# Design review: an antibody Fv against a bacterial STAS/SEC14 domain-containing protein

## The starting design

The starting design is an antibody Fv that sits against a helix and neighboring loops of a bacterial STAS/SEC14 domain-containing protein. Every structure here is predicted, and all statements about binding are inferred from those structures rather than measured.

Target: MIDLIDIGIDDALAFRVEGSITKDEMTTVLNHAREKIEAHDTIVLFEQIDSFGSVEMGALVEEFKYLFEVGISNIRKAAVLTDKKWVTKVVALEDKVFKSIEMKCFPISEREAAIAFLREA

Starting Fv: VH: QVQLQQSGPRLVRPSQTLSLTCAISGDSIKTSAAWSSWIRQSPSRGLEWLGRTLYLYGWINEYAVSVKSRITVNPDTSRNQFTLQLNSVTPEDTALYYCARSLTFFNPGALAYWGQGTLVTVSS VL: QSALTQPASVSGSPGQSITISCTGTSSNIGLSKEVTWYQQHPDKAPKVLLYFVNNRPSGVSSRFSGSKSGNTASLTISGLQAEDQADYHCSSTDRDVDVVFGGGTKLTVL

The predicted pose of the binder on its target:
Amino acid sequence: MIDLIDIGIDDALAFRVEGSITKDEMTTVLNHAREKIEAHDTIVLFEQIDSFGSVEMGALVEEFKYLFEVGISNIRKAAVLTDKKWVTKVVALEDKVFKSIEMKCFPISEREAAIAFLREA
Amino acid sequence: QVQLQQSGPRLVRPSQTLSLTCAISGDSIKTSAAWSSWIRQSPSRGLEWLGRTLYLYGWINEYAVSVKSRITVNPDTSRNQFTLQLNSVTPEDTALYYCARSLTFFNPGALAYWGQGTLVTVSS
Amino acid sequence: QSALTQPASVSGSPGQSITISCTGTSSNIGLSKEVTWYQQHPDKAPKVLLYFVNNRPSGVSSRFSGSKSGNTASLTISGLQAEDQADYHCSSTDRDVDVVFGGGTKLTVL
Repeated sequence: MIDLIDIGIDDALAFRVEGSITKDEMTTVLNHAREKIEAHDTIVLFEQIDSFGSVEMGALVEEFKYLFEVGISNIRKAAVLTDKKWVTKVVALEDKVFKSIEMKCFPISEREAAIAFLREA
Repeated sequence: QVQLQQSGPRLVRPSQTLSLTCAISGDSIKTSAAWSSWIRQSPSRGLEWLGRTLYLYGWINEYAVSVKSRITVNPDTSRNQFTLQLNSVTPEDTALYYCARSLTFFNPGALAYWGQGTLVTVSS
Repeated sequence: QSALTQPASVSGSPGQSITISCTGTSSNIGLSKEVTWYQQHPDKAPKVLLYFVNNRPSGVSSRFSGSKSGNTASLTISGLQAEDQADYHCSSTDRDVDVVFGGGTKLTVL
């Protein structure tokens, strides 16, 4: 399940993941991302991962389309909130591969630090 | 069909390195986005997870705390296989060793595919 | 000892339902839905029955179902059959030590 959330930042896409992710849920989040980029040119991401379940292969395909369609240069910062160590390692690798995006992981308990990170220029 | 075929010695002397290989057919170790894991089973300890490896944007390794100082799991993309190396073995490392693979990357503990098992005895 | 506690054995008659418990802590079973059940026949590798508490892989009978409440996960086998006689293992992801297993439960079909 993916829920859109409000973190008080106009040019942010913020969402929470709990359990399984469907293609339709991913498509909805990505359409919201396109709307934000159209309105603000660049955005920040706030991604909270409470738990992982199954992910439909259609959802992974939509995520790859998102990265190519919207362009990595339209995302300037990403905060990933998780208590899963392997997710932290994946984000560290993504940060090295996607050099135009400043990525940082936070414990789920450190929501305010994550928001402060996204507000920095 | 995904199949895992194990190979390696069945007798290892104390203080030596235990080395086992798991060959994968019907799937790619790198592009399938699935964890490759080693598990062992003994009467005294039951099932024990030892370590795993995954490729996403690079290779990720994770090891059980109990063996972290002695273990290496190495993928080999060209041979579509992965190895277990466990250094400085003792008789307490005597067990039935399995390789296994997850269904997907997001549930590393859900091991859907298993090798046939290799009984390794550590003894003088 | 195993990090997760299972009964050492359970028994049932053909056609009955049985339940196998798996009890952990707030750092594993109580932490998330990362709970897996395996069936193991003698001299065979474990076979996944359920993952993420109650998801069945393709080819696993709907007679197998799972649940969890608090720190306890449960496997239920309905319509018990002779081929269900096996060892059953639970596993979970622990916050500190990652994958942990139960000690296993031997199911006897009478």

Numbering runs sequentially along each chain, and binder residues are marked heavy or light.

Heavy Trp35, Glu62, Phe105 and Pro108 gather around target Trp86. Farther along that helix, heavy Leu56, Tyr57 and Ile60 cover the surface around target Val90 and Leu93, while heavy Asn61 and Glu62 hold target Lys89. On the loops, heavy Phe106 and light Phe52 meet target Phe52, and light Glu34 forms a salt bridge with target Lys84.

Each candidate is made from the best design so far, the incumbent, and compared with it.

## The helix and its neighboring loops

The first candidate changes heavy Arg52 to Val and heavy Leu56 to Tyr, both in CDR-H2, and predicted affinity rises sharply. Heavy position 52 has no steady target contact in either form. Heavy Tyr56 keeps leucine's contact with target Val90 and also reaches Glu94, with which it forms a hydrogen bond. That added reach may explain the gain, though the changes are not separated and the pose shifts. Heavy Tyr57 trades target Val90 and Glu94 for Val97, heavy Phe105 picks up Val90, and heavy Glu62 gains a salt bridge to Lys85. Both changes carry forward.

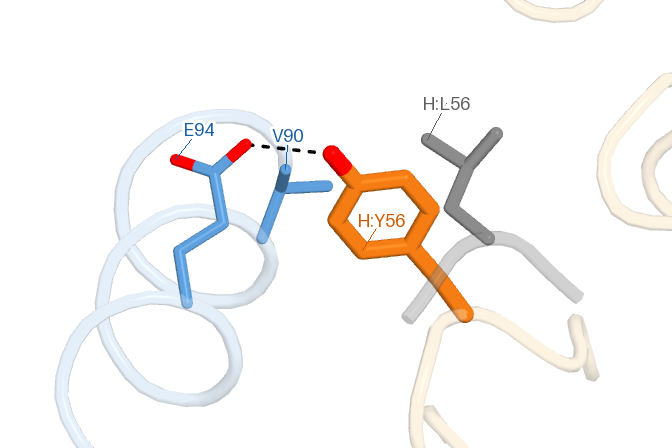
Heavy Leu56 to Tyr beside target Val90 and Glu94, with the old side chain gray, the new one orange and target residues blue. Each close-up shows one of several predicted models, with close polar atoms joined by dashes; the description keeps to bonds found in a majority of the models.

Changing heavy Trp35 to Leu in CDR-H1 and light Arg95 to Tyr in CDR-L3 is expected to reduce affinity greatly. In the incumbent, the tryptophan lies against target Trp86 and the arginine forms a salt bridge with target Asp83. The candidate cannot be placed reliably, plausibly because it gives up both a broad aromatic face and a matching charge.

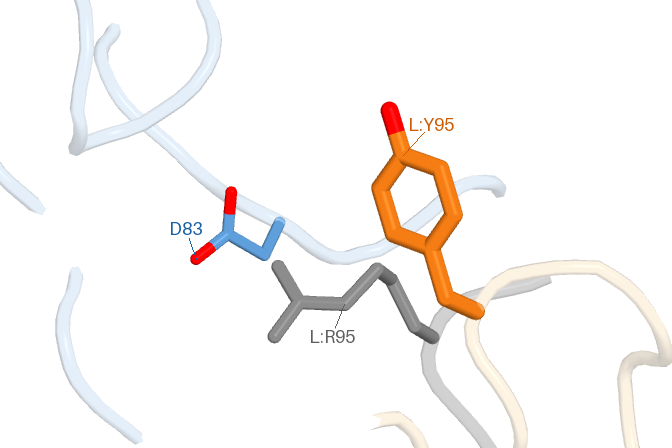
Light Arg95 to Tyr beside target Asp83.

Heavy Phe106 to Met in CDR-H3, with light Glu34 to Arg in CDR-L1, is predicted to be very damaging. The incumbent's ring rests on target Phe52 and Val55, and its glutamate pairs with target Lys84. No dependable pose emerges, but putting a positive charge beside that lysine is a likely liability.

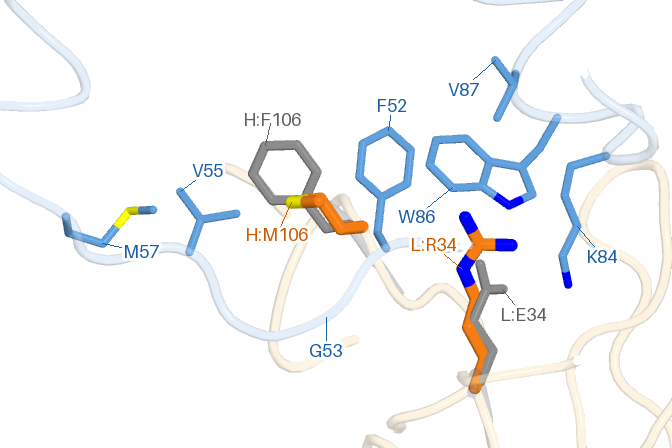
Heavy Phe106 to Met and light Glu34 to Arg, laid onto the incumbent's pose near target Phe52, Val55 and Lys84.

With heavy Tyr56 to Trp and heavy Gly58 to Tyr, predicted affinity falls steeply. The tryptophan still hydrogen-bonds to target Glu94 but loses Val90. The new tyrosine covers target Leu93 and Val97, where glycine only grazes Leu93, and heavy Tyr57 regains contact with Glu94. These contacts do not readily explain so large a loss; the loop may need glycine's backbone freedom.

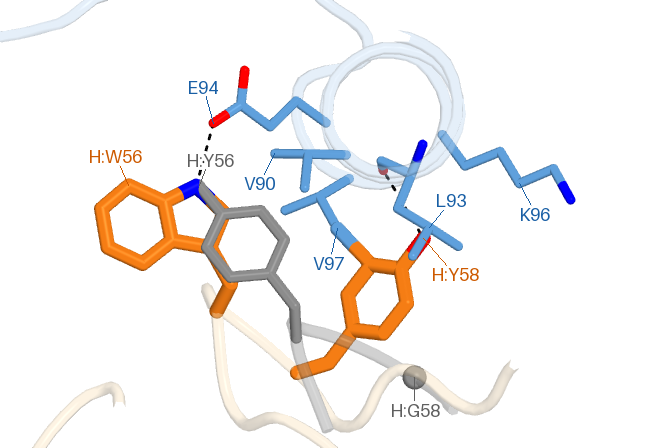
Heavy Tyr56 to Trp and Gly58 to Tyr against target Val90, Leu93, Glu94 and Val97.

The next candidate pairs heavy Pro108 to Asp in CDR-H3 with light Ser32 to Lys in CDR-L1, and is predicted to diminish binding severely. In the incumbent, the proline sits against target Trp86, while the serine touches target Ser51 and hydrogen-bonds to Lys84. The new pose is uncertain, though an acid against tryptophan and a lysine beside another lysine both look unfavorable.

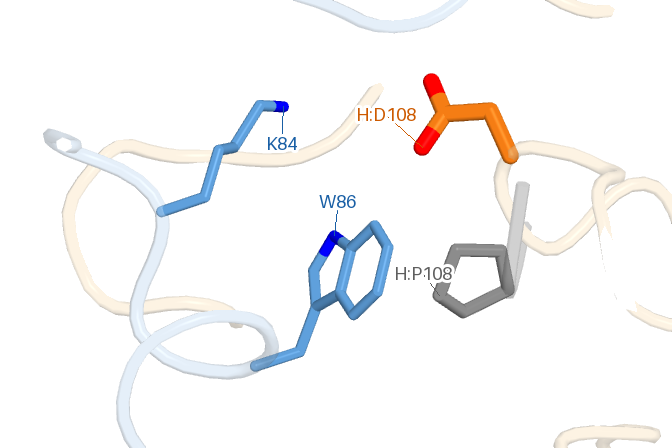
Heavy Pro108 to Asp, overlaid on the incumbent's pose beside target Lys84 and Trp86.

Light Ser32 to Arg, together with light Phe52 to Glu in CDR-L2, is expected to hurt badly. The incumbent's phenylalanine lies across target Phe52, Gly53 and Ser54, a surface glutamate would probably cover poorly. Arginine may also repel target Lys84, the serine's partner. There is no trustworthy pose to check either idea against.

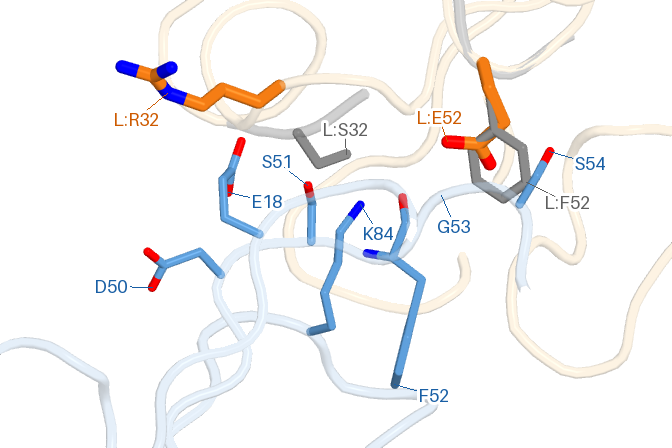
Light Ser32 to Arg and Phe52 to Glu, laid onto the incumbent's pose near target Ser51, Phe52, Gly53 and Lys84.

Combining heavy Ser36 to Trp in CDR-H1 with light Val97 to Asp in CDR-L3 is expected to enhance affinity. Heavy position 36 makes no steady target contact before or after. Where valine only brushes target Lys85, aspartate fits against Lys84, Lys85 and Trp86 and hydrogen-bonds to the backbone of Lys85 and Trp86. A helix's first turn offers free amide groups that suit a short carboxylate, so this is the likelier source of the gain, although an indirect effect of the tryptophan is possible. Heavy Phe106 loses target Val55. Both changes enter the incumbent.

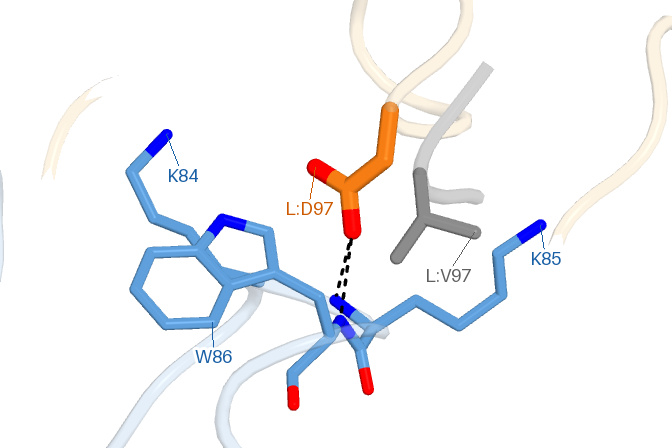
Light Val97 to Asp beside target Lys84, Lys85 and Trp86.

## The Phe52 loop and the CDR-H2 face

Predicted affinity falls with heavy Ser32 to Gly in CDR-H1 and heavy Phe106 to Gln. Heavy position 32 has no steady partner either way, and glutamine still meets target Phe52, so the contacts leave the loss unexplained. A polar amide may simply be a poorer neighbor for that ring.

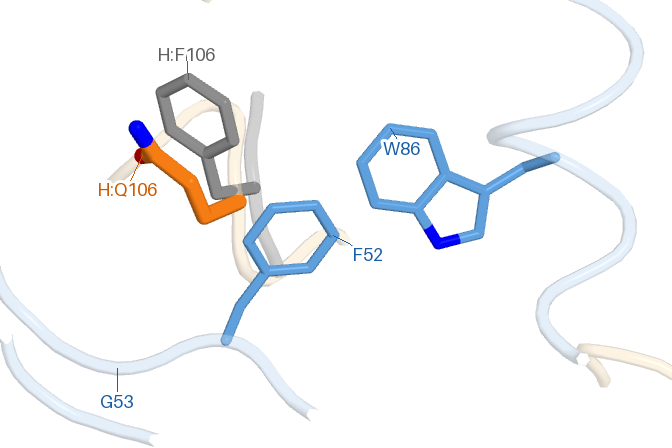
Heavy Phe106 to Gln near target Phe52, Gly53 and Trp86.

In CDR-H2, heavy Tyr57 to Phe plus heavy Ile60 to His is predicted to be highly damaging. The incumbent's tyrosine lies on target Val97 and Phe98, and its isoleucine on target Lys89, Val90 and Leu93. The candidate has no reliable placement. Since phenylalanine preserves the ring, the more polar histidine is the stronger suspect, though neither change is tested alone.

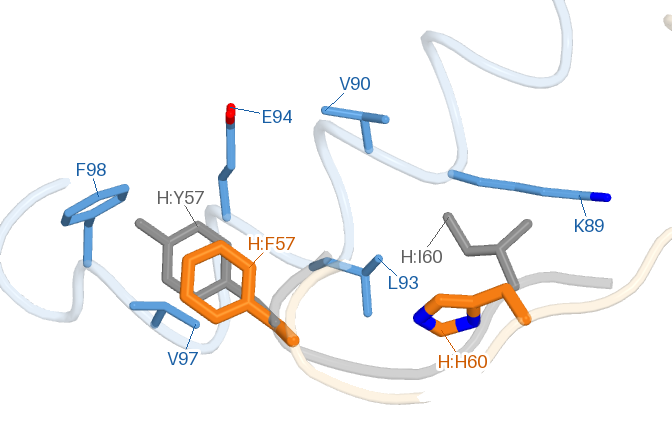
Heavy Tyr57 to Phe and Ile60 to His with target Lys89, Val90, Leu93, Val97 and Phe98.

Heavy Val52 to Arg, which restores the starting residue, and light Phe52 to Tyr are together predicted to boost binding. The arginine only skims target Trp86. The tyrosine keeps the ring's contacts with target Phe52 and Gly53, extends to Gly19 and Ser51, and hydrogen-bonds to Glu18, Ser51 and the Gly19 backbone. Its hydroxyl appears to suit the polar rim of this patch. Nearby, heavy Phe106 recovers target Val55, and heavy Asn107 gains hydrogen bonds to the backbone of target Phe52 and Gly53. Both changes are kept, and the result suggests that heavy Val52 is not essential to the earlier gain.

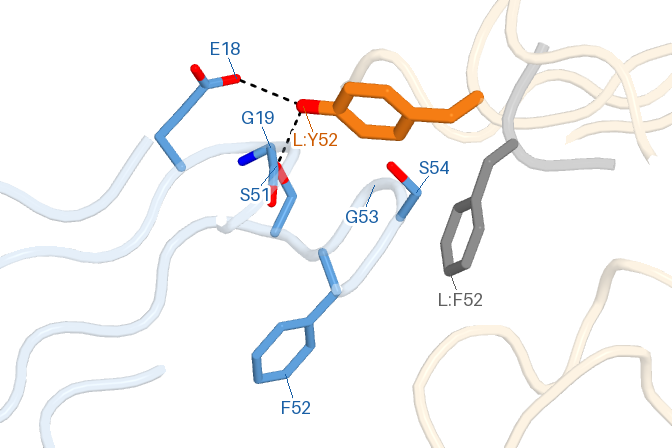
Light Phe52 to Tyr among target Glu18, Gly19, Ser51, Phe52 and Gly53.

## The lysines and the helix surface

A candidate carrying heavy Thr104 to Gly in CDR-H3 and light Glu34 to Asp is expected to reduce affinity. Neither residue at heavy position 104 steadily touches the target. Aspartate keeps the charge but loses the salt bridge to target Lys84, probably because it is too short. Glycine could also loosen its loop.

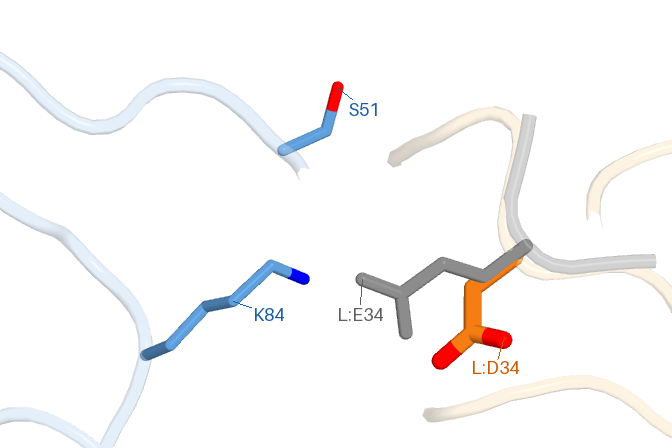
Light Glu34 to Asp near target Ser51 and Lys84.

Heavy Ile60 to Glu and heavy Asn61 to Trp send predicted affinity far down. In the incumbent, the isoleucine covers target Lys89, Val90 and Leu93, and the asparagine makes a backbone hydrogen bond with Lys89. The modelled complex is too uncertain to read, but a charge on this largely nonpolar patch would be costly, in line with the histidine candidate.

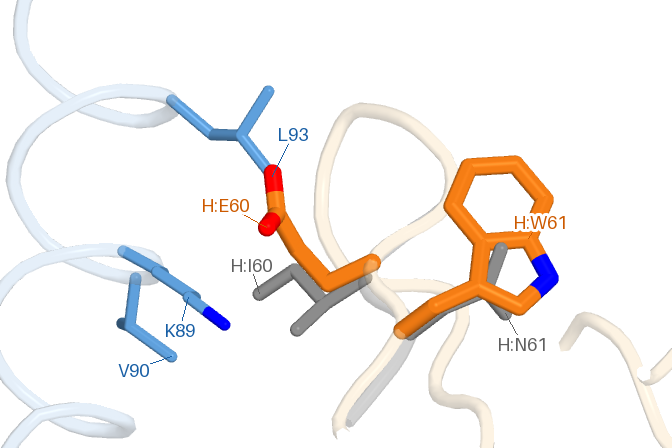
Heavy Ile60 to Glu and Asn61 to Trp, superimposed on the incumbent's pose at target Lys89, Val90 and Leu93.

Changing heavy Tyr57 to Arg and light Asp97 to Ser is expected to hurt. Arginine retains tyrosine's contacts with target Glu94, Val97 and Phe98. Serine still touches target Lys85 and bonds to its backbone, but loses the Lys84 contact and the Trp86 backbone bond. A weaker hold on the start of the helix is the more visible explanation.

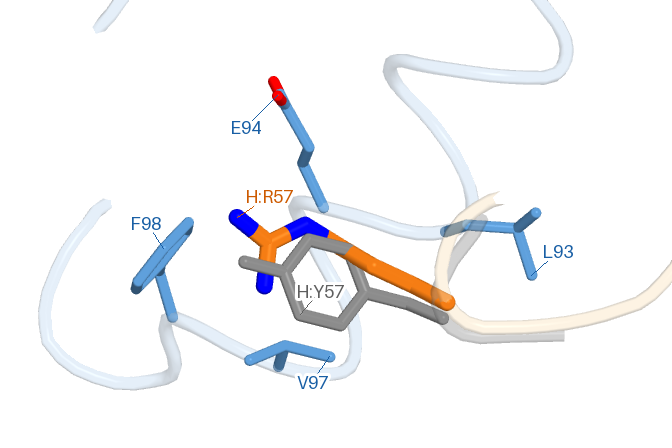
Heavy Tyr57 to Arg beside target Leu93, Glu94, Val97 and Phe98.

Heavy Gly58 to Ile with light Asp97 to Phe is predicted to diminish binding greatly. The Fv adopts a different pose, with the isoleucine on target Ser20 and Ile21 and the phenylalanine on target Leu30, Asn31 and Arg34. These new contacts probably reflect loss of the original fit: phenylalanine cannot make aspartate's side-chain hydrogen bonds, and bulk again replaces heavy Gly58.

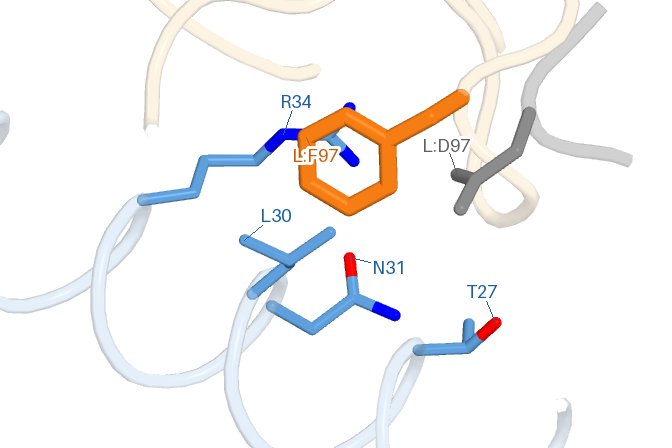
Light Asp97 to Phe, with the old binder laid onto the new pose near target Thr27, Leu30, Asn31 and Arg34.

## CDR-H3 and its surroundings

Predicted affinity drops sharply for heavy Leu54 to Tyr in CDR-H2 and light Tyr51 to Ile in the framework. Both positions make only glancing contact: the heavy one moves from target Val90 to Lys65, and the light one keeps target Ser54 but loses Gly53. In CDR-H3, however, heavy Phe105 loses target Val90, heavy Phe106 loses Leu60, and heavy Asn107 loses its bond to the target Phe52 backbone. One or both original residues may help position that loop.

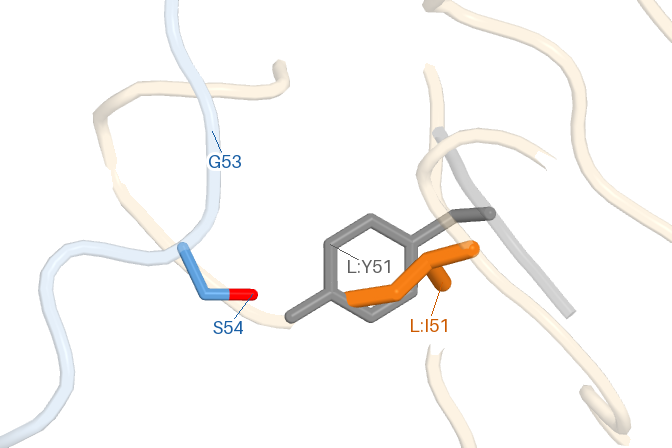
Light Tyr51 to Ile beside target Gly53 and Ser54.

Heavy Phe105 to Ile and heavy Phe106 to Gly are predicted to be severely damaging as a pair. In the incumbent, the first ring covers target Trp86 and Val90, and the second target Phe52, Val55 and Leu60. The replacements merely brush target Trp86 and, for glycine, Phe52, whose backbone also loses its bond with heavy Asn107. The smaller residues apparently leave this hydrophobic surface unfilled.

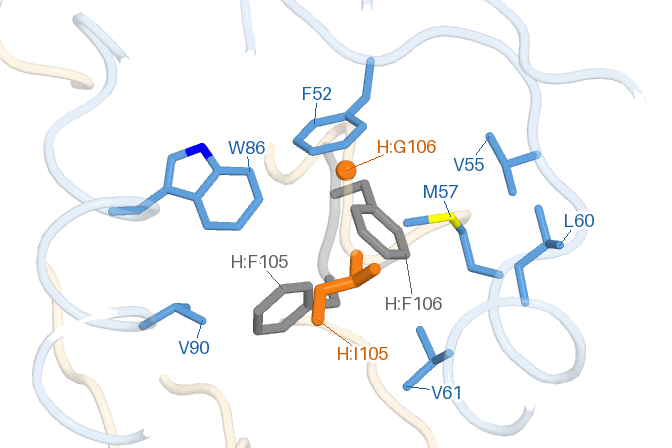
Heavy Phe105 to Ile and Phe106 to Gly among target Phe52, Val55, Leu60, Trp86 and Val90.

## The whole interface

The best design differs from the start by heavy Ser36 to Trp, heavy Leu56 to Tyr, light Phe52 to Tyr and light Val97 to Asp. Its predicted affinity is far higher, and its interface is modelled with confidence.

Final Fv: VH: QVQLQQSGPRLVRPSQTLSLTCAISGDSIKTSAAWWSWIRQSPSRGLEWLGRTLYYYGWINEYAVSVKSRITVNPDTSRNQFTLQLNSVTPEDTALYYCARSLTFFNPGALAYWGQGTLVTVSS VL: QSALTQPASVSGSPGQSITISCTGTSSNIGLSKEVTWYQQHPDKAPKVLLYYVNNRPSGVSSRFSGSKSGNTASLTISGLQAEDQADYHCSSTDRDDDVVFGGGTKLTVL

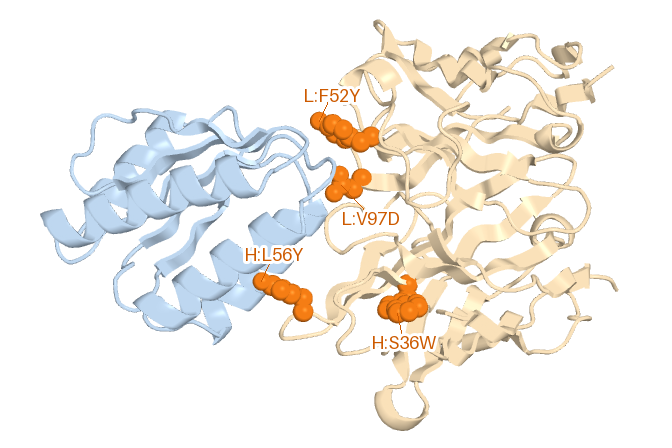
The final complex, with the target pale blue, the binder pale orange and side chains that differ from the start as orange spheres.

The predictions favor a ring-rich center: heavy Trp35, Phe105 and Pro108 around target Trp86, and heavy Phe106 on target Phe52, Val55 and Leu60. Along the helix, they favor nonpolar heavy Ile60 and tyrosines at heavy positions 56 and 57, the former spanning target Val90 and Glu94.

Around that center, they favor acids that reach the target's lysines: light Glu34 at Lys84, light Asp96 at Lys85 and heavy Glu62 at Lys89, with light Asp97 bonding to the start of the helix. Light Tyr52 and heavy Asn107 supply hydrogen bonds around the target's Phe52 loop.

Because the changes come in pairs, each single-position preference is an inference. Taken together, the predictions argue against positive charge near target Lys84, a shorter acid at light position 34, polar or smaller residues on the hydrophobic contacts, bulk at heavy Gly58, and treating heavy Leu54 and light Tyr51 as free to vary because they touch the target so lightly.